The starting design was a nanobody (VHH) that sat with its three CDR loops against a largely hydrophobic patch on a helix-turn-helix domain protein.

Target sequence: MINVAKLKATIIESGKTQVSLAKEMGMSKNTFNSKVNGRIGFSLDEVVALCEKLNICDSKSKCEIFLSQVSQKWEGVKSEVII

Starting nanobody: QVQLQESGGGLVQAGGSLRLSCATSTHLSNIIMVAWFRQAPGKEREFVAVLVPLFGYTDYANSVKNRFTISRDNAKNTVYLQMNSLKPEDTAVYYCAASLILGNYKRPSDYDNWGQGTQVTVSS

Here is the predicted structure of the unmutated complex.
Amino acid sequence: MINVAKLKATIIESGKTQVSLAKEMGMSKNTFNSKVNGRIGFSLDEVVALCEKLNICDSKSKCEIFLSQVSQKWEGVKSEVII
Amino acid sequence: QVQLQESGGGLVQAGGSLRLSCATSTHLSNIIMVAWFRQAPGKEREFVAVLVPLFGYTDYANSVKNRFTISRDNAKNTVYLQMNSLKPEDTAVYYCAASLILGNYKRPSDYDNWGQGTQVTVSS
Repeated sequence: MINVAKLKATIIESGKTQVSLAKEMGMSKNTFNSKVNGRIGFSLDEVVALCEKLNICDSKSKCEIFLSQVSQKWEGVKSEVII
Repeated sequence: QVQLQESGGGLVQAGGSLRLSCATSTHLSNIIMVAWFRQAPGKEREFVAVLVPLFGYTDYANSVKNRFTISRDNAKNTVYLQMNSLKPEDTAVYYCAASLILGNYKRPSDYDNWGQGTQVTVSS
């Protein structure tokens, strides 16, 4: 799953905003925000584009941002409270 | 839509080895996550291993680490699970799953493409 904090930090470090990056990727700012916050997933092409635009080149960074390991507490907790 | 077909299951003695295959209907570069899950009778589907082709990334359930290896052959559009040092508790139906969307690779509900499953039985 996405490490939301690391992805947001990477966007800031690149000198881009979520609005500008959403435009570069051809999606609305609301759709991009939902994807960055992990509410909906990025497609393969979107992950490739994101890595290119943010200059994420090394495998370690790619895994830390896109393949973050989170403890599996969400199967019983997250779904029924917040929707 | 990706079609998946597992093969290579069977009966094996404890301590033995099997290699499962998952043939995909598309080139592996079109798939973001390919995983093996297993399900024993009366239990939930359990994560076994994942391959993320774009990143060359693999991960394993702790119960199979150092005994199982996920790999691929791009020319054959096939993902493999090499299972060594098999134990009776490895007995299950093994499923191949694929997703075109990045998600939680340990979670079965994040995969929308599944094979029919192949039975692995490890006798004591």

Numbering runs sequentially along each chain, not by an antibody scheme. In CDR1, I32 rested on target L44. In CDR2, V52, L54, F55 and Y57 covered target L44, V47, V48, K62, C63, F66 and L67, mostly helical residues. In CDR3, I101 and L102 ran along the target's G41–S43 loop, while Y105 reached target L67 and Q69. All structures and outcomes here are a model's predictions, and none was measured in the lab. Each step was judged against the parent sequence, the best design up to that point.

## Step 1: G103S

G103 in CDR3 only grazed target M1. With serine there, the modelled interface deteriorated, and the nanobody could not be placed reliably. The loop may have needed glycine's backbone freedom or its lack of bulk.

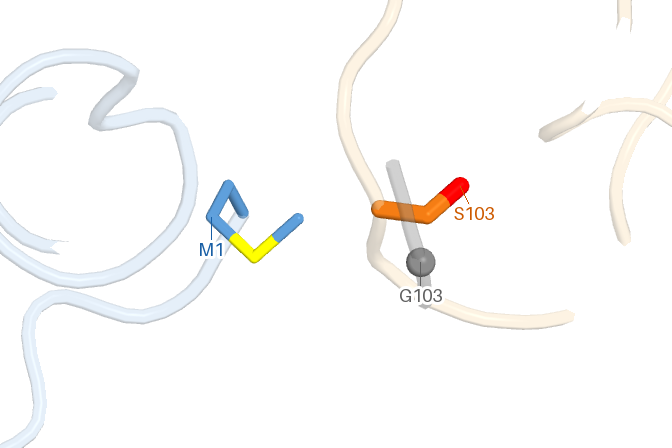
G103S beside target M1, with the old side chain in gray, the new one in orange and target residues in blue. Throughout, dashed lines are the polar contacts of just the one model drawn; the text goes by what most predictions agree on, which may be fewer bonds.

## Step 2: L54P

L54 in CDR2 lay against target L44 and V48. The swap to proline was computed to be unfavorable and left the pose uncertain. Proline has less reach and restricts the backbone, either of which could have unsettled this hydrophobic contact.

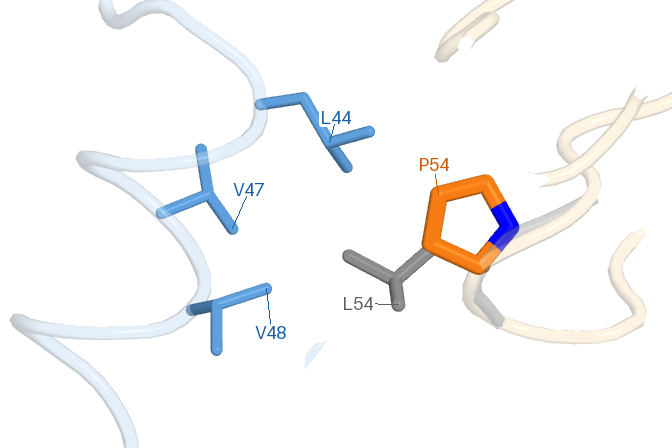
L54P with target L44, V47 and V48.

## Step 3: Y57Q

Glutamine replaced the CDR2 tyrosine that covered target C63 and L67. The modelled interface deteriorated sharply, with no dependable pose. A flexible polar amide was probably a poor substitute for a flat ring on these nonpolar side chains.

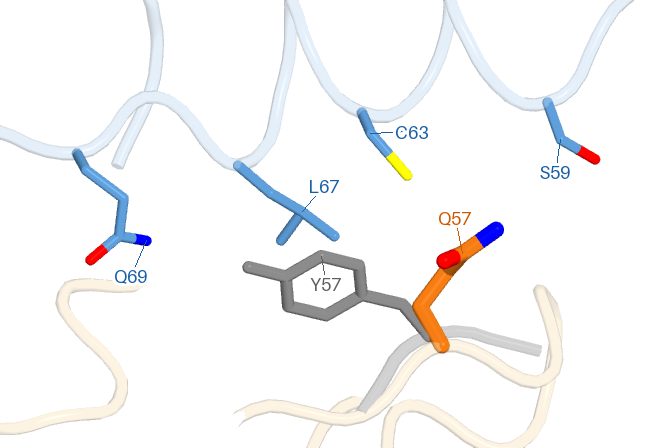
Y57Q laid onto the parent's pose, near target C63 and L67.

## Step 4: I101W

I101 in CDR3 followed target G41, F42 and S43. Tryptophan was computed to be strongly unfavorable, and no clear binding mode emerged. The indole may have been too bulky for a position so close to the target loop.

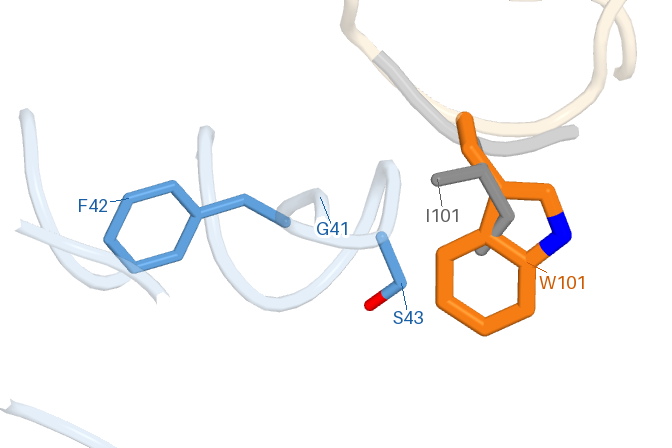
I101W alongside target G41, F42 and S43.

## Step 5: L102A

L102 in CDR3 made a main-chain hydrogen bond with target F42 and set its side chain against V47 and F66. On trimming it to alanine, the modelled interface deteriorated and the pose became doubtful. Alanine can make the same backbone bond, so the missing hydrophobic bulk was the likelier cause.

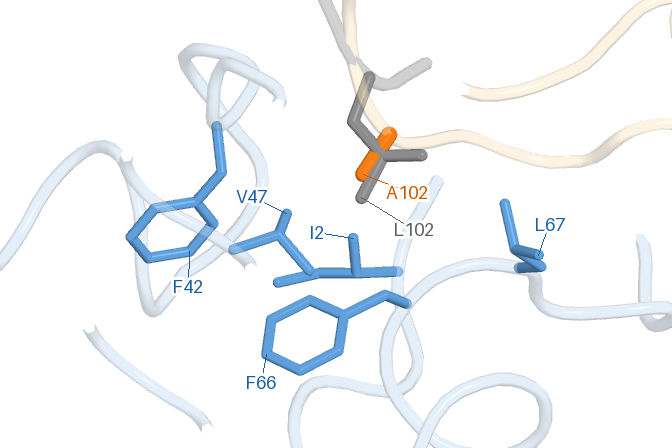
L102A among target I2, F42, V47, F66 and L67.

## Step 6: V52Y, G103L, R107D

V52 touched target L67, G103 brushed M1, and R107 in CDR3 had no lasting contact. Together the swaps were computed to be highly unfavorable, yielding no trustworthy pose. Crowding at 52 or 103 was plausible, but could not be separated from the charge reversal at 107.

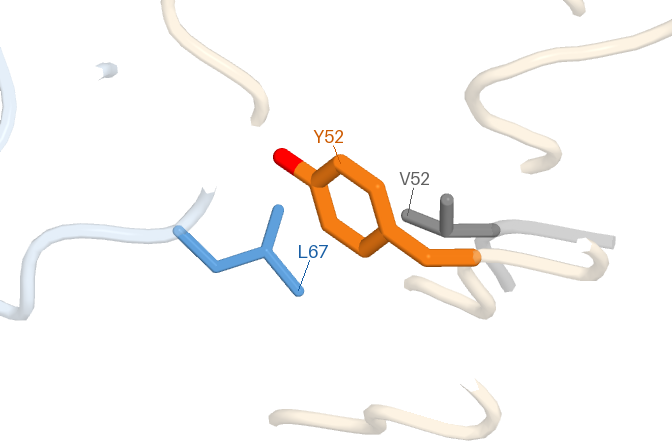
V52Y next to target L67.

## Step 7: I32L

I32 in CDR1 leaned on target L44. With its isomer leucine, the modelled interface improved greatly, and this became the parent sequence. L32 still met L44, so that contact alone did not explain the gain. Moving the branch point outward may have let the loops seat better: in the new parent, L54 lay against target V47 and V48, and G103 made a backbone hydrogen bond with M1.

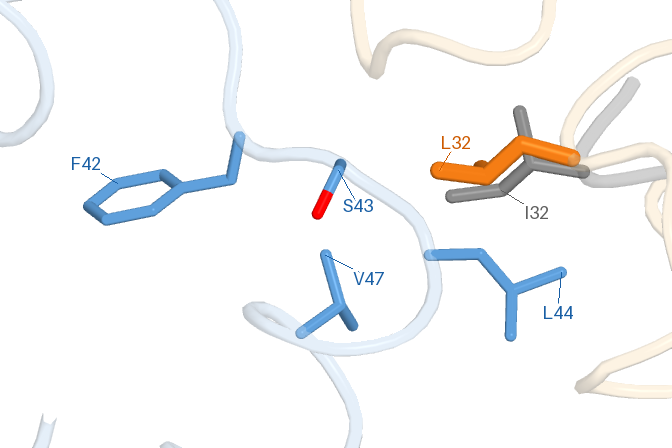
I32L with target F42, S43, L44 and V47.

## Step 8: I31L, V52E, L102H

I31 in CDR1 skimmed target L44, and V52 touched L67. L102 now contacted target I2 as well as V47 and F66, keeping its bond to F42. The modelled interface deteriorated severely and had no settled pose. Two polar groups had entered hydrophobic surroundings, a likely cost, though no single swap could be blamed.

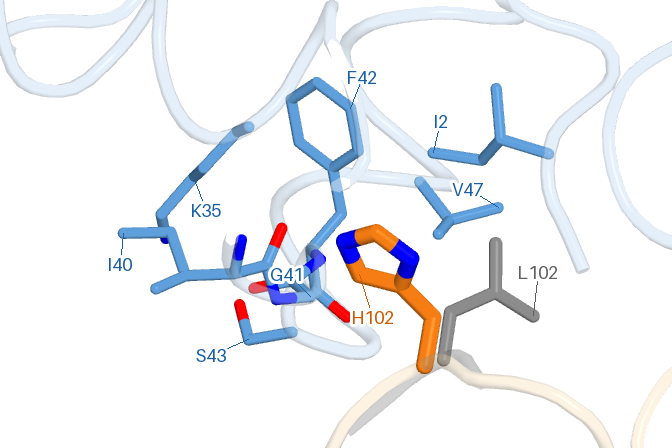
L102H laid onto the parent's pose, near target I2, F42 and V47.

## Step 9: Y57L

Leucine took the place of the tyrosine over target C63 and L67. This was computed to be very unfavorable, and the nanobody's placement became unreliable. Since glutamine had also fared badly, the position seemed to need the breadth of a ring, beyond simple hydrophobicity.

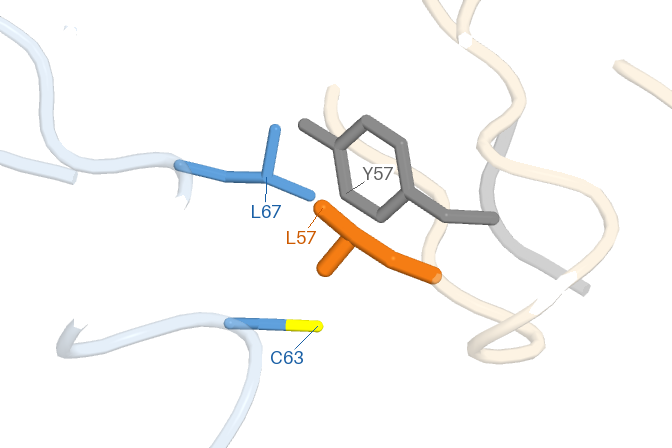
Y57L facing target C63 and L67.

## Step 10: P53I, L54V, G103R

P53 in CDR2 had no regular target partner, L54 rested on target V47 and V48, and G103 shared its backbone bond with M1. The modelled interface deteriorated markedly, without a credible pose. Losing proline's rigidity, shortening 54 and filling the space at 103 could each have contributed.

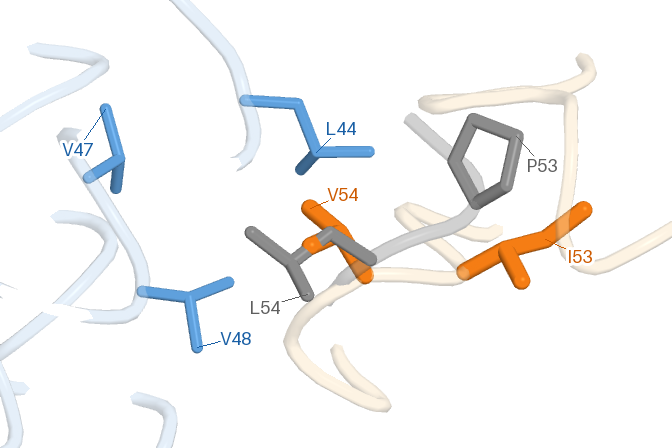
L54V and P53I near target L44, V47 and V48.

## Step 11: N104Y

N104 in CDR3 made only glancing contact with target M1. Tyrosine was computed to be strongly unfavorable. Its ring did settle against target M1 and Q69, but L102 lost V47 and Y105 lost its hydrogen bond to Q69. The added bulk apparently displaced CDR3, trading useful contacts for poorer ones.

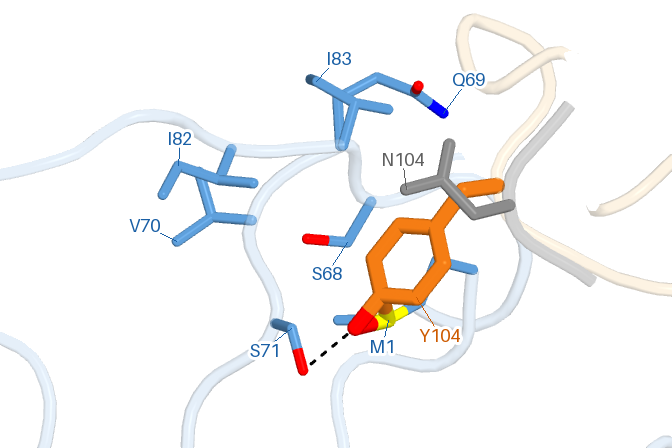
N104Y with target M1, Q69 and their neighbors.

## Step 12: L100N

L100 in CDR3 lightly brushed target F42, S43 and L44. Asparagine improved the modelled interface and was carried forward in the parent sequence. N100 formed a main-chain hydrogen bond with target L44, while I101 gave up its contact with F42. Because the new bond joined two backbones, the side chain probably helped indirectly, by letting the loop approach differently.

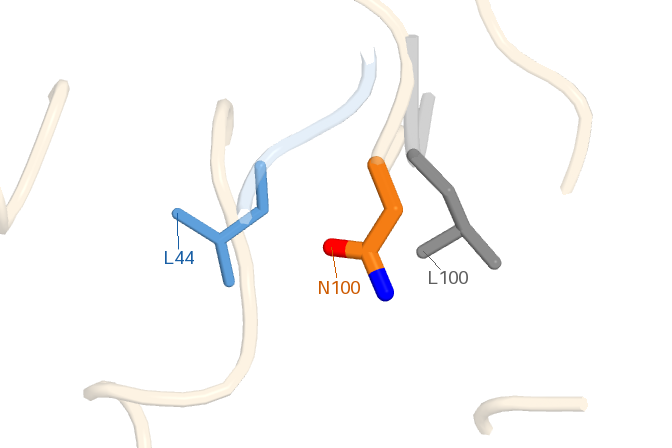
L100N beside target L44.

## Step 13: L32V, F55S, N100Y

L32 touched target L44, and N100 bonded to that residue's backbone. F55 in CDR2 nestled among target V47, K62, F66 and L67. The combination was computed to be very unfavorable, and no convincing pose remained. Removing the F55 ring looked costly, but both earlier beneficial swaps had been overwritten too, so the cause stayed open.

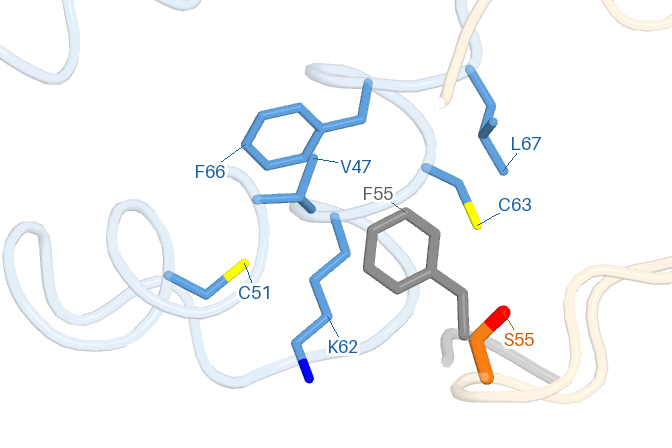
F55S laid onto the parent's pose, among target V47, K62, F66 and L67.

## Step 14: Y57F

This swap removed just the hydroxyl from the ring covering target C63 and L67. The modelled interface was essentially unchanged, and the parent sequence kept its tyrosine. F57 held both contacts, and L102 regained a touch on target I2. Set beside glutamine and leucine, this suggested that the ring mattered and the hydroxyl was dispensable.

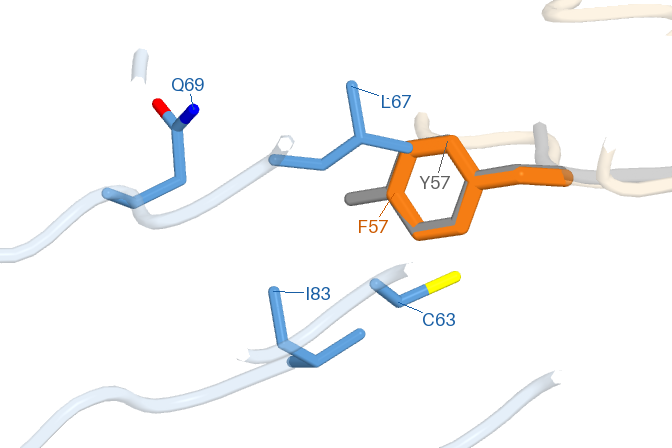
Y57F with target C63, L67, Q69 and I83.

## Step 15: F55L, I101H, L102N

F55 sat among target V47, K62, F66 and L67, and I101 lay along G41 and S43. L102 contacted target V47 and F66 and bonded to F42. Here the modelled interface deteriorated steeply, leaving the pose unresolved. The swaps stripped nonpolar surface from three central positions, a plausible joint cause.

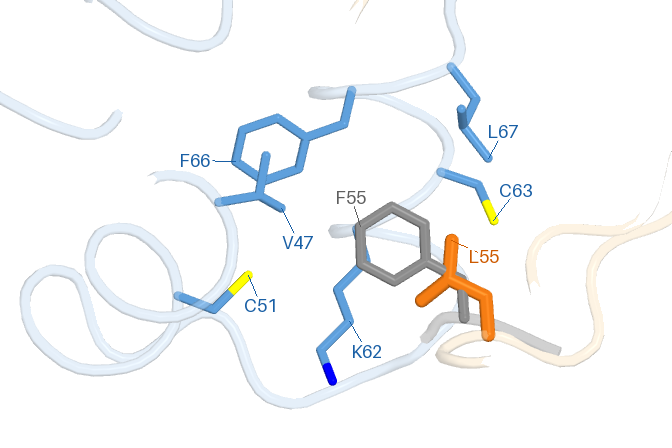
F55L laid onto the parent's pose, with target V47, K62, F66 and L67.

## Step 16: N30D, Y57V, Y105H

N30 in CDR1 scarcely reached target L44, Y57 covered C63 and L67, and Y105 both leaned on and hydrogen-bonded to Q69. The trio was computed to be highly unfavorable, with no secure placement. Valine fit the pattern of non-aromatic residues faring poorly at 57, although the other swaps may have added to the loss.

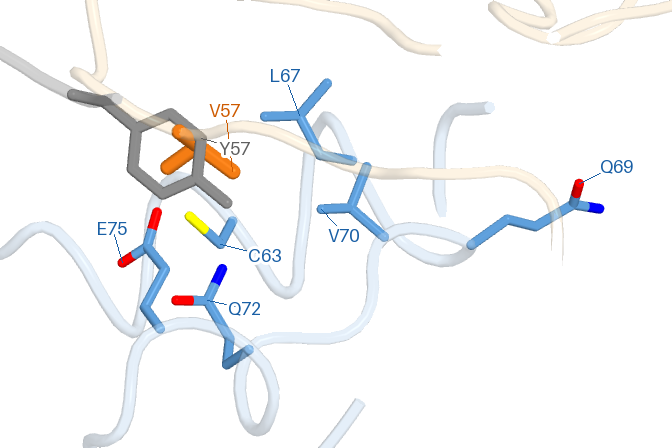
Y57V near target C63, L67 and Q69.

## Step 17: G56D, Y57F, K106R

G56 in CDR2 had no steady partner, Y57 lay over target C63 and L67, and K106 in CDR3 grazed Q69 and I83. The set was computed to be favorable, and all three swaps entered the parent sequence. R106 hydrogen-bonded to target Q69, F57 kept the ring's contacts, and D56 made no consistent contact. Y57F alone had been neutral, so arginine's new bond was an attractive explanation, but an effect of D56 on the loop could not be excluded.

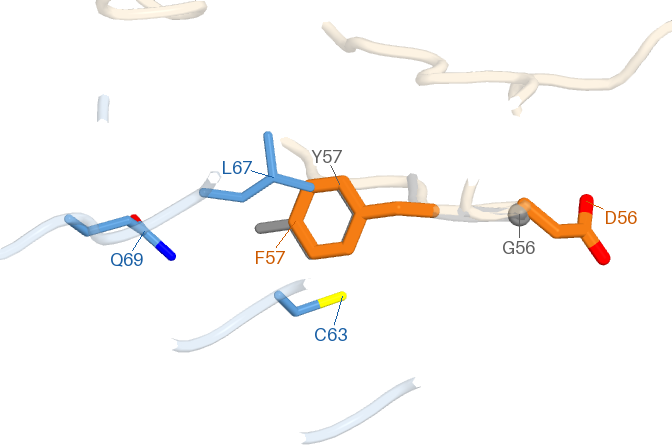
Y57F and G56D near target C63, L67 and Q69.

## Step 18: F55R

Arginine replaced the phenylalanine lodged among target V47, K62, F66 and L67. The modelled interface deteriorated drastically. The nanobody took a different pose, in which R55 touched target A9 and formed a salt bridge with E13. The original hydrophobic site, edged by positively charged K62, probably could not accommodate the charge, and the salt bridge elsewhere did not compensate.

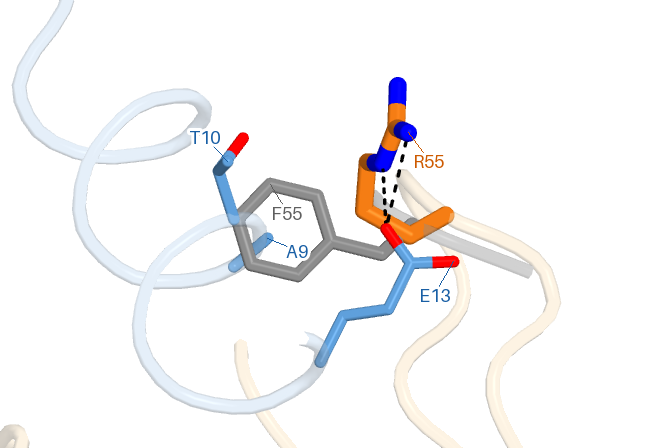
F55R with target A9, T10 and E13, the parent binder laid onto the variant's pose.

## The final design

The best design came from step 17 and carried I32L, G56D, Y57F, L100N and K106R. Its modelled interface was confidently predicted and greatly improved over the start.

Final nanobody: QVQLQESGGGLVQAGGSLRLSCATSTHLSNILMVAWFRQAPGKEREFVAVLVPLFDFTDYANSVKNRFTISRDNAKNTVYLQMNSLKPEDTAVYYCAASNILGNYRRPSDYDNWGQGTQVTVSS

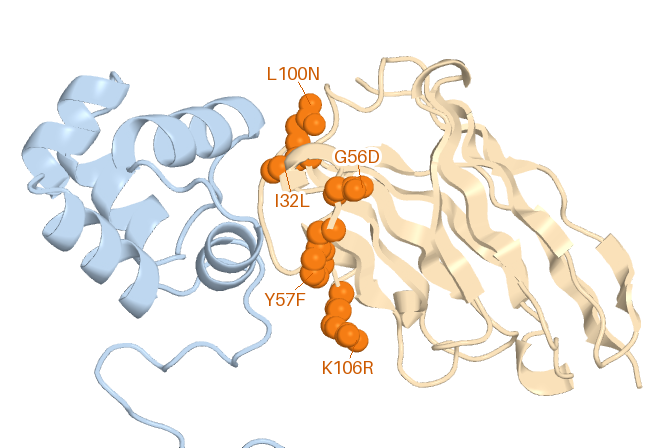
The final complex, with the target in pale blue, the binder in pale orange and side chains that differ from the start as orange spheres.

The predictions favored close hydrophobic cover of the target's L44, V47, V48, C63, F66 and L67. On the binder, that meant leucine at 32, 54 and 102, phenylalanine at 55, and an aromatic ring at 57, with or without a hydroxyl. V52 also touched this patch, though it was never varied alone.

Around that core, the predictions favored a CDR3 whose backbone hydrogen-bonded to target L44, F42 and M1 through N100, L102 and G103, with I101 lying along the target loop. Y105 and R106 supplied bonds to target Q69, although neither was tested singly. They disfavored charge at binder position 55, non-aromatic residues at 57, proline at 54, a smaller side chain at 102, large rings at 101 or 104, and even a small side chain at 103.